The target is a transthyretin-like family protein from Mesorhabditis belari.

Target sequence: MRIQFFIVAFLLAVQPVTTSNQAIRIAGKLLCSGKSITGRVHLKSGSNFLTRGTLKDVRTEPDGRFELSWSSRWFNWPVAEPKLSIYTDCVVKECRRESKFPLSESNFTSGTEAQLIDLGDIEIRALRWVRYCNYEKGDLT

Starting nanobody, numbered sequentially along the chain: QVQLQESGGGLVQPGGSLRLSCAASGSSISDYNLGWYRQPPGKQREWVATIDDEGEKDYADSVKGRFAISRDNAKNTVYLQMNDLKPEDTAVYYCNAHTDRSQSWGQGTQVTVSS

Predicted complex (target, then binder):
Amino acid sequence: MRIQFFIVAFLLAVQPVTTSNQAIRIAGKLLCSGKSITGRVHLKSGSNFLTRGTLKDVRTEPDGRFELSWSSRWFNWPVAEPKLSIYTDCVVKECRRESKFPLSESNFTSGTEAQLIDLGDIEIRALRWVRYCNYEKGDLT
Amino acid sequence: QVQLQESGGGLVQPGGSLRLSCAASGSSISDYNLGWYRQPPGKQREWVATIDDEGEKDYADSVKGRFAISRDNAKNTVYLQMNDLKPEDTAVYYCNAHTDRSQSWGQGTQVTVSS
Repeated sequence: MRIQFFIVAFLLAVQPVTTSNQAIRIAGKLLCSGKSITGRVHLKSGSNFLTRGTLKDVRTEPDGRFELSWSSRWFNWPVAEPKLSIYTDCVVKECRRESKFPLSESNFTSGTEAQLIDLGDIEIRALRWVRYCNYEKGDLT
Repeated sequence: QVQLQESGGGLVQPGGSLRLSCAASGSSISDYNLGWYRQPPGKQREWVATIDDEGEKDYADSVKGRFAISRDNAKNTVYLQMNDLKPEDTAVYYCNAHTDRSQSWGQGTQVTVSS
């Protein structure tokens, strides 16, 4: 009789996974050698197999400005190792330049709203980069 | 993780020289891409120079030929040699260190070029 109370109480202590939305809102302006440049900006989540990928992407305006807003759906994995992948033709002869701008998990807020984080002018030549050749016509411009 | 501390700023006359230093602590800078940025009065911060982990250097056009970036991984320090300084070089200068996963900024050092 009394042993069953311990078993029942233990099973009833199931805590639901706390779900929280994550949100981010970022603006910036792309520069190549101090002059505005157009490109594509991808918000990416890190290297984890389950969370890896592009969360959102935008094209810049003709003057190189961009604004990117994203929020998670109602049951998502936490964002890990967030970054911007920025695709331009800054100082490359062939293919595109994939530049990386690291972000922090602390740039994301709980809930569906985020204050604007203005990154200011982003000089592509100052960023770590690799040559990127695996794209379709028009995808990155 | 890596903490950055700039030094060497000050007041200098046009045509003069300064050497900025940025000492890193908390971890080695060997794997970092290192750079200098500046924020002129009333303007947004702008890129000045970068030196990657292989020692390759790049400069903004406005400072090319006048400024020289270098790194000393053994001293965990990055430098900016500034020659032929002009009034438009007046700014707070910031050191930056980054990898694919993180970046860190120093607190800045004031450089004022005035006659």

All structures and outcomes here are computed, and no affinity has been measured.

What does T99E+R101M+S102T do in the binder's CDR3? Thr99, Arg101 and Ser102 all graze target Pro102, with Thr99 also near the target's Arg128 and Arg101 near its Glu81 and Leu103. Predicted binding is sharply reduced. The variant cannot be placed reliably, and such faint original contacts do not explain the loss.

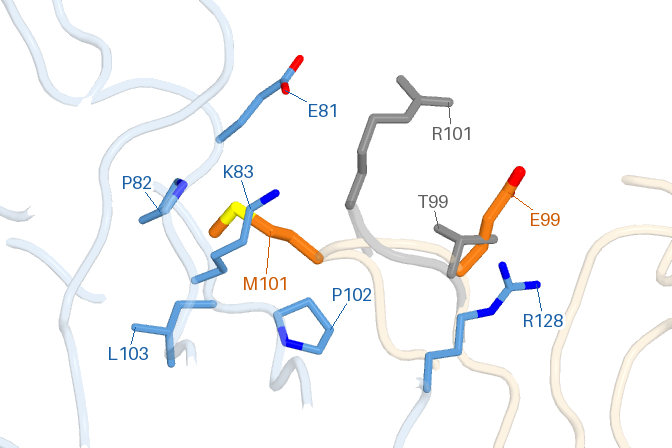
R101M and T99E, laid onto the earlier pose near target Glu81, Pro102 and Arg128, with old side chains gray, new ones orange and target residues blue. Throughout, dashed lines are the polar contacts of just the one model drawn; the discussion ignores those that don't recur across predictions.

How does the starting design respond to D58E+Q103N? Binder Asp58, in CDR2, forms a salt bridge with target Arg125, and binder Gln103, in CDR3, rests on target Pro102. The pair is predicted to weaken binding. No dependable pose emerges. Both swaps keep their chemistry but change their reach, so side-chain length may matter at either site.

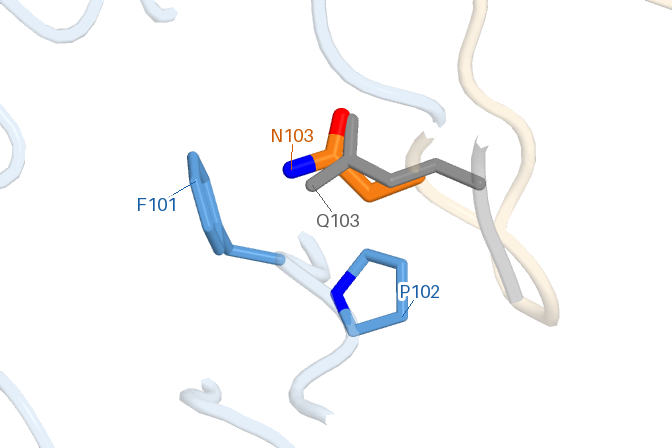
Q103N beside target Phe101 and Pro102.

What about N33Y+T50M+D58W? Binder Asn33, in CDR1, lies against target Arg128. In CDR2, Thr50 brushes target Ala126 and Asp58 pairs with target Arg125. This variant comes out far behind in the prediction, with its placement uncertain. Every swap adds bulk, so crowding is plausible, but this round cannot say where.

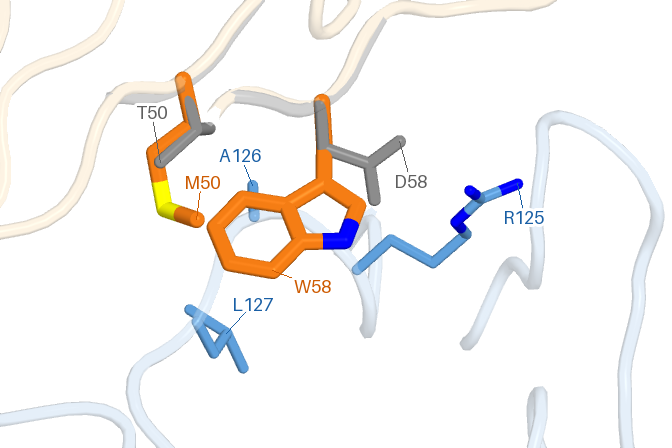
D58W and T50M, laid onto the earlier pose near target Arg125, Ala126 and Leu127.

What follows from T99S+R101T+Q103Y? Binder Thr99 and Arg101 only skim the surface around target Pro102, while binder Gln103 sits against that proline. Predicted binding is improved, and all three swaps enter the baseline, the best design so far.

Binder Tyr103 covers target Phe101 as well as Pro102, while Ser99 and Thr101 stay marginal. Elsewhere, binder Asn33 gains a hydrogen bond to the backbone of target Leu127, and binder Thr50 settles against target Ala126. Framework Trp47 trades that alanine for target Ser33, and binder His98 loses its bond to the alanine's backbone. An aromatic ring suits a phenylalanine and proline patch, making Tyr103 a plausible contributor, though no swap is isolated.

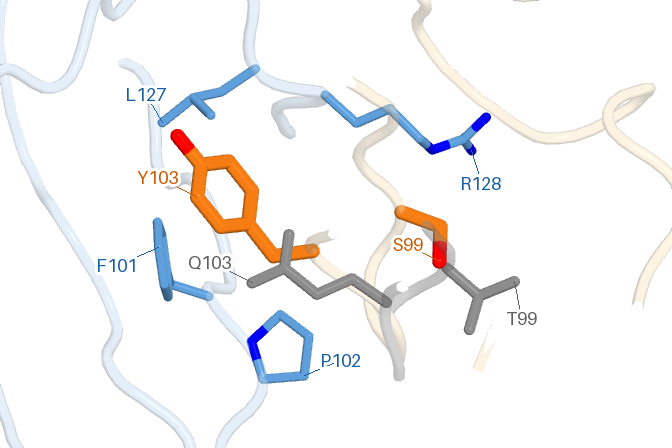
Q103Y and T99S near target Phe101, Pro102, Leu127 and Arg128.

How does this baseline take D31T+D58E+H98K? Binder Asp31, in CDR1, makes a backbone hydrogen bond with target Arg128, and binder Asp58 pairs with target Arg125. In CDR3, His98 bonds to the backbone of target Lys100 and Arg128 and leans on the target's Leu127 and Arg128. The variant ranks far worse and has no reliable pose. A lysine among these positive target residues may be repelled, although the other swaps could share the blame.

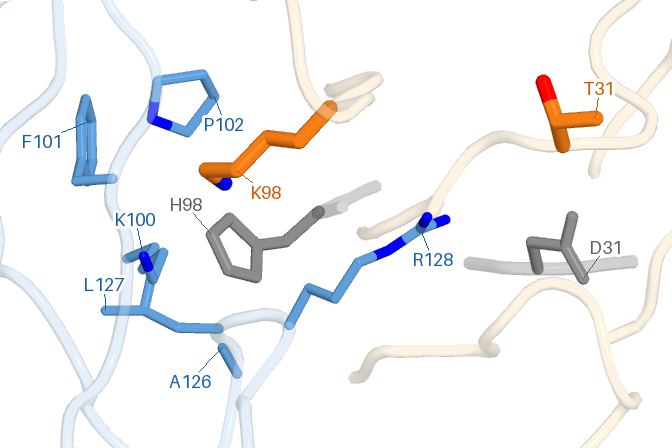
H98K and D31T near target Lys100, Leu127 and Arg128.

What happens with D53S+D58G+S99D? In the binder's CDR2, Asp53 and Asp58 form salt bridges with target Arg128 and Arg125, respectively. Binder Ser99 lightly touches target Lys100, Pro102 and Arg128. The combination is predicted to impair binding severely, and its position on the target is unresolved. Giving up those salt bridges could be costly, but so could the new charge at 99.

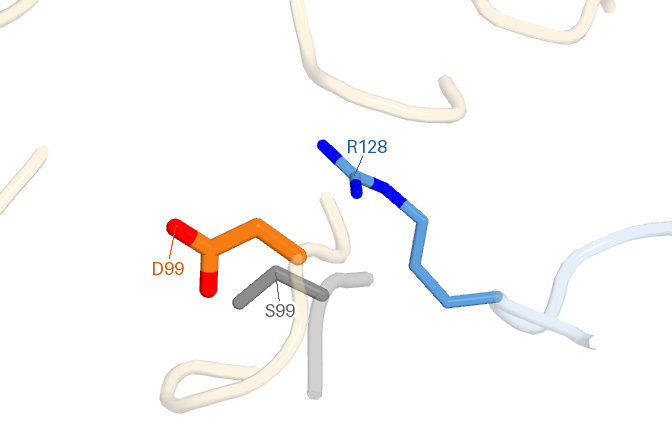
S99D beside target Arg128.

What does T50I do by itself? Binder Thr50 sits against target Ala126. Predicted binding is greatly reduced, and no trustworthy complex forms. Isoleucine replaces a hydroxyl with a larger, nonpolar group, so the site probably needs that hydroxyl or lacks the room. Either reading fits the earlier variant carrying methionine here.

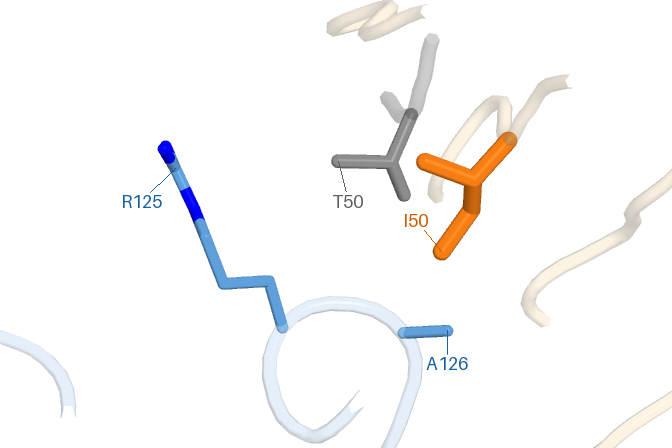
T50I beside target Arg125 and Ala126.

How does D31N+D100S compare with the baseline? Binder Asp31 has its backbone hydrogen bond with target Arg128, while Asp100, in CDR3, only grazes target Lys100, Pro102 and Arg128. The pair comes out behind in the prediction. Binder Asn31 loses the bond, and both new residues merely brush the arginine. Removing negative charge beside a positive surface may weaken the attraction.

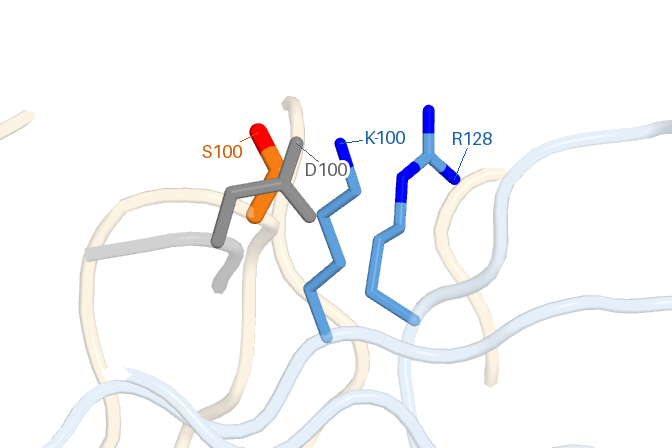
D100S near target Lys100 and Arg128.

And D31H+D100S? The same binder aspartates are replaced, Asp31 bonded to target Arg128 and Asp100 loosely near target Lys100, Pro102 and Arg128. Again, predicted binding is reduced. Binder His31 keeps the backbone bond, and Ser100 skims the proline and arginine. Preserving that bond is thus not enough. The shared D100S is a suspect, but both rounds also remove the charge at 31.

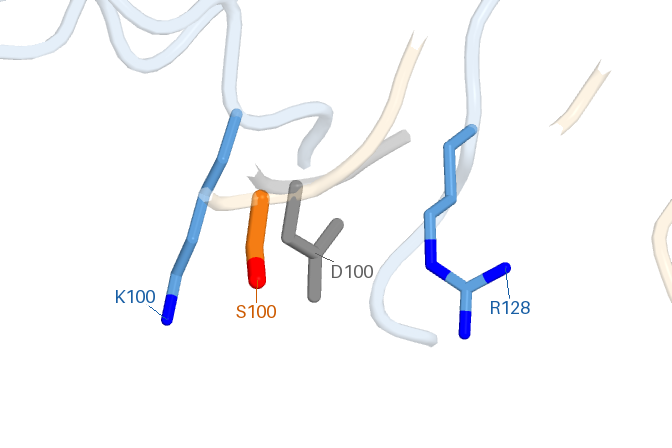
D100S with target Lys100 and Arg128.

What is the effect of D53E+Y103P? Binder Asp53 pairs with target Arg128, and binder Tyr103 covers target Phe101 and Pro102. This variant ranks far worse, with no convincing placement. Proline removes the aromatic ring and constrains the backbone, while the longer glutamate may misalign the salt bridge. Either could account for the result.

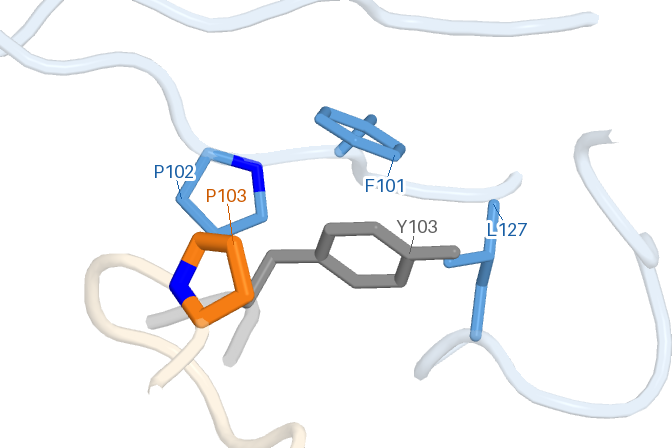
Y103P near target Phe101, Pro102 and Leu127.

Where does E54G+H98Y lead? Binder Glu54, in CDR2, has no lasting contact with the target. Binder His98 bonds to the backbone of target Lys100 and Arg128 and rests against the target's Leu127 and Arg128. The pair is predicted to strengthen binding, and both swaps join the baseline.

Binder Tyr98 gives up those bonds and nestles against target Phe101, Ala126 and Leu127. Binder Asp100 now lies along target Arg128 and forms a salt bridge with it. The larger ring probably fills this nonpolar patch better than histidine or lysine can. Gly54 still makes no steady contact, but it could help by reshaping the loop.

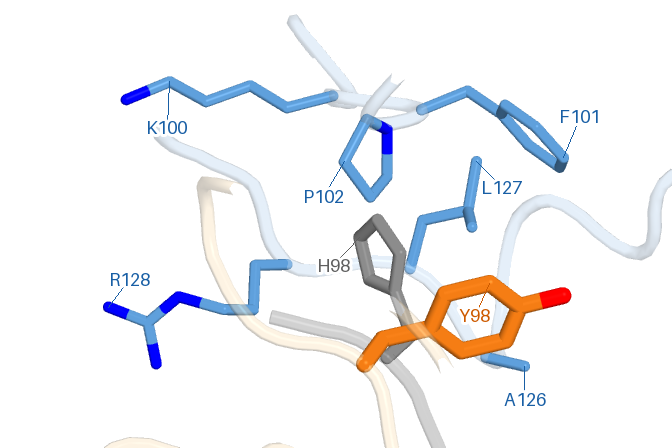
H98Y among target Lys100, Phe101, Ala126, Leu127 and Arg128.

What does D100E+Y103D change? Binder Asp100 now forms salt bridges with both target Lys100 and Arg128, and binder Tyr103 lies over target Phe101 and Pro102. Predicted binding is heavily reduced, and the pose becomes uncertain. Aspartate is probably a poor partner for that nonpolar patch, and glutamate may overreach at 100, though the effects cannot be separated.

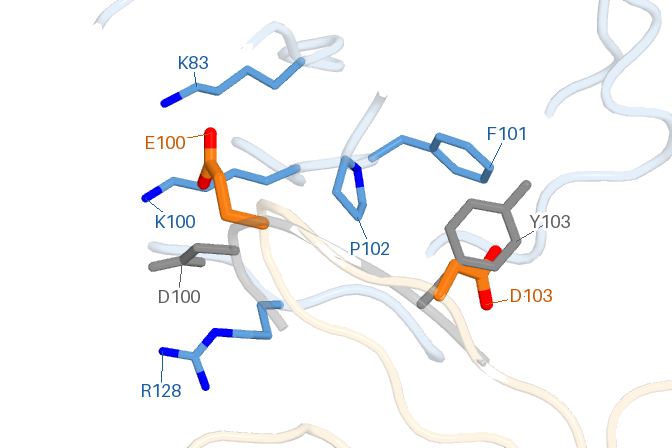
D100E and Y103D, laid onto the earlier pose near target Lys100, Phe101, Pro102 and Arg128.

How does N33Y fare alone? Binder Asn33 hydrogen-bonds to the backbone of target Leu127 and lies against target Arg128. The swap comes out far behind in the prediction. Binder Tyr33 touches both residues but loses the bond, and binder Trp47 shifts from target Ser33 back to Ala126. A compact amide seems to fit this stretch of backbone in a way that a bulky ring cannot.

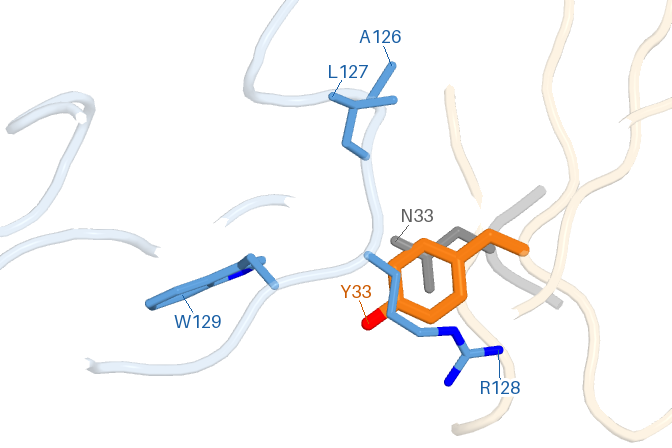
N33Y beside target Ala126, Leu127, Arg128 and Trp129.

And D58W on its own? Binder Asp58 holds its salt bridge with target Arg125. The swap is predicted to improve binding and is carried into the baseline. Binder Trp58 lies against the same arginine, where a broad ring can cover the side chain and may offer a cation–π attraction that glutamate and glycine cannot. The earlier variant containing D58W probably suffered from its companions, N33Y and T50M, although its background also differed.

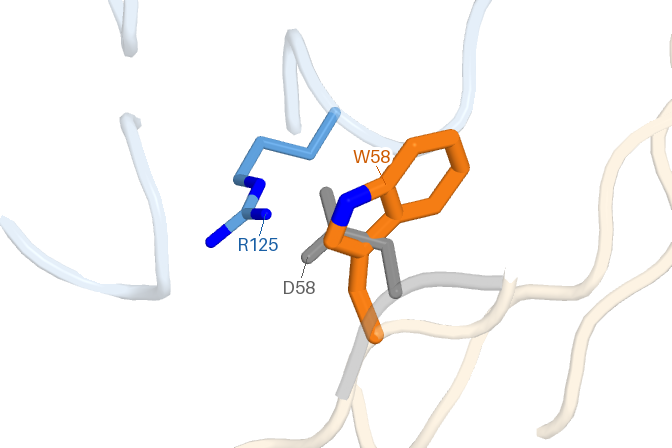
D58W beside target Arg125.

What does S99D do as a single swap? Binder Ser99 only skims target Pro102 and Arg128. The variant ranks far worse. Binder Asp99 makes the same faint contacts, but its surroundings change. Binder Asn33 loses its bond to target Leu127 and its contact with target Arg128. Binder Tyr98 leaves target Phe101 for Pro102 and bonds to the backbone of target Lys100 and Arg128. An acid at 99 may therefore disturb how the loop sits, which also fits the earlier variants with glutamate or aspartate here.

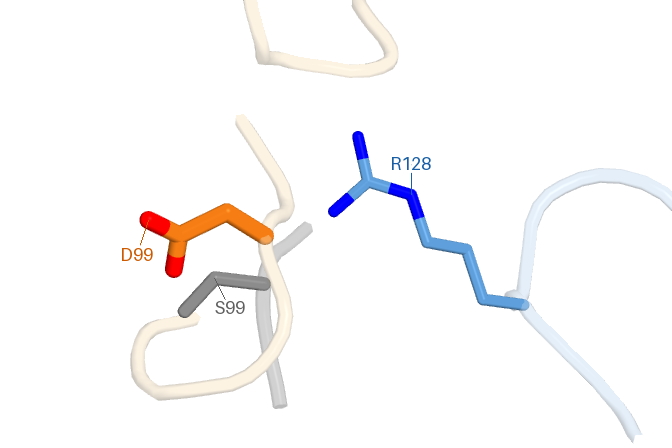
S99D next to target Arg128.

What comes of D31I+Y32F+N33G in CDR1? Binder Asp31 makes its backbone bond with target Arg128, and Tyr32 has no persistent contact. Binder Asn33 bonds to the backbone of target Ala126 and Leu127 and rests on target Arg128. Together the swaps are predicted to weaken binding greatly, so the baseline stays.

Binder Ile31 keeps its bond, but Phe32 and Gly33 only graze the arginine. Binder Tyr98 loses target Phe101, and binder Asp100 loses its salt bridge to target Lys100. New framework contacts, Gln44 with target Asp118 and Trp47 with target Gly34, do not compensate. Losing the asparagine's bonds is a likely cause, as with N33Y, though it is not isolated here.

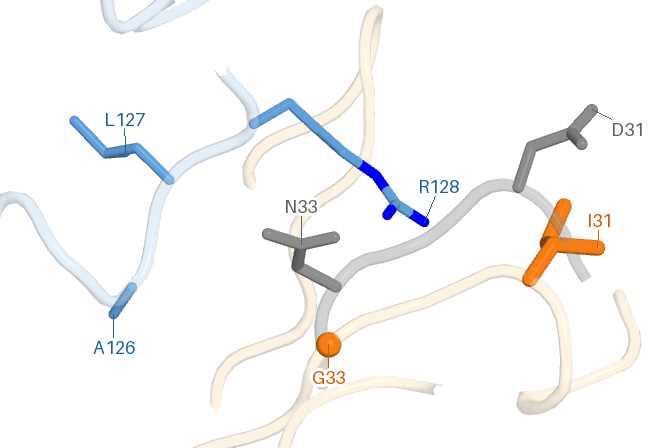
N33G and D31I near target Ala126, Leu127 and Arg128.

The best design overall carries E54G+D58W+H98Y+T99S+R101T+Q103Y. It ranks far better than the start, and its interface is modelled with confidence.

Final sequence: QVQLQESGGGLVQPGGSLRLSCAASGSSISDYNLGWYRQPPGKQREWVATIDDGGEKWYADSVKGRFAISRDNAKNTVYLQMNDLKPEDTAVYYCNAYSDTSYSWGQGTQVTVSS

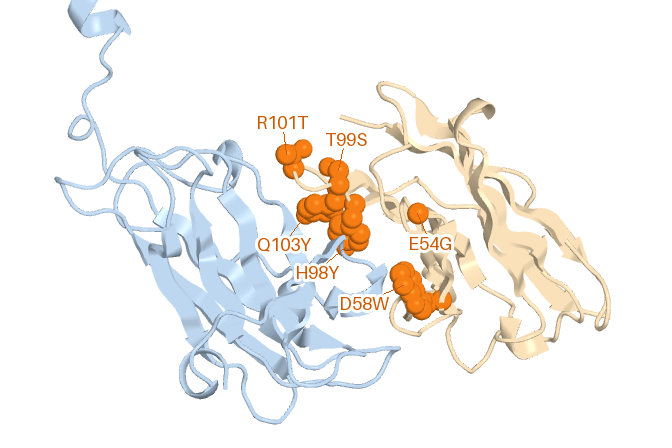
The whole final complex, with the target pale blue, the binder pale orange and the side chains that differ from the start as orange spheres.

Against this target, the predictions favor a binder that surrounds target Arg128 with polar partners and covers the nearby surface with aromatic rings. Binder Asp53 and Asp100 supply salt bridges to that arginine, with Asp100 also reaching target Lys100. Binder Asp31 adds a backbone bond, and Asn33 holds the backbone of target Ala126 and Leu127. Among the rings, binder Tyr98 lies on target Phe101, Ala126 and Leu127, Tyr103 on target Phe101 and Pro102, and framework Trp47 on target Ser33 and Glu123. At binder position 58, tryptophan is preferred to aspartate against target Arg125.

The predictions also favor a small threonine at binder position 50, against target Ala126, and a small neutral residue at 99. The clearest things to avoid are tyrosine at 33, isoleucine at 50 and aspartate at 99, each tested alone. Lysine at 98, loss of the ring at 103 and changes to the aspartates at 31, 53 and 100 also look unfavorable, though they appear only in combination.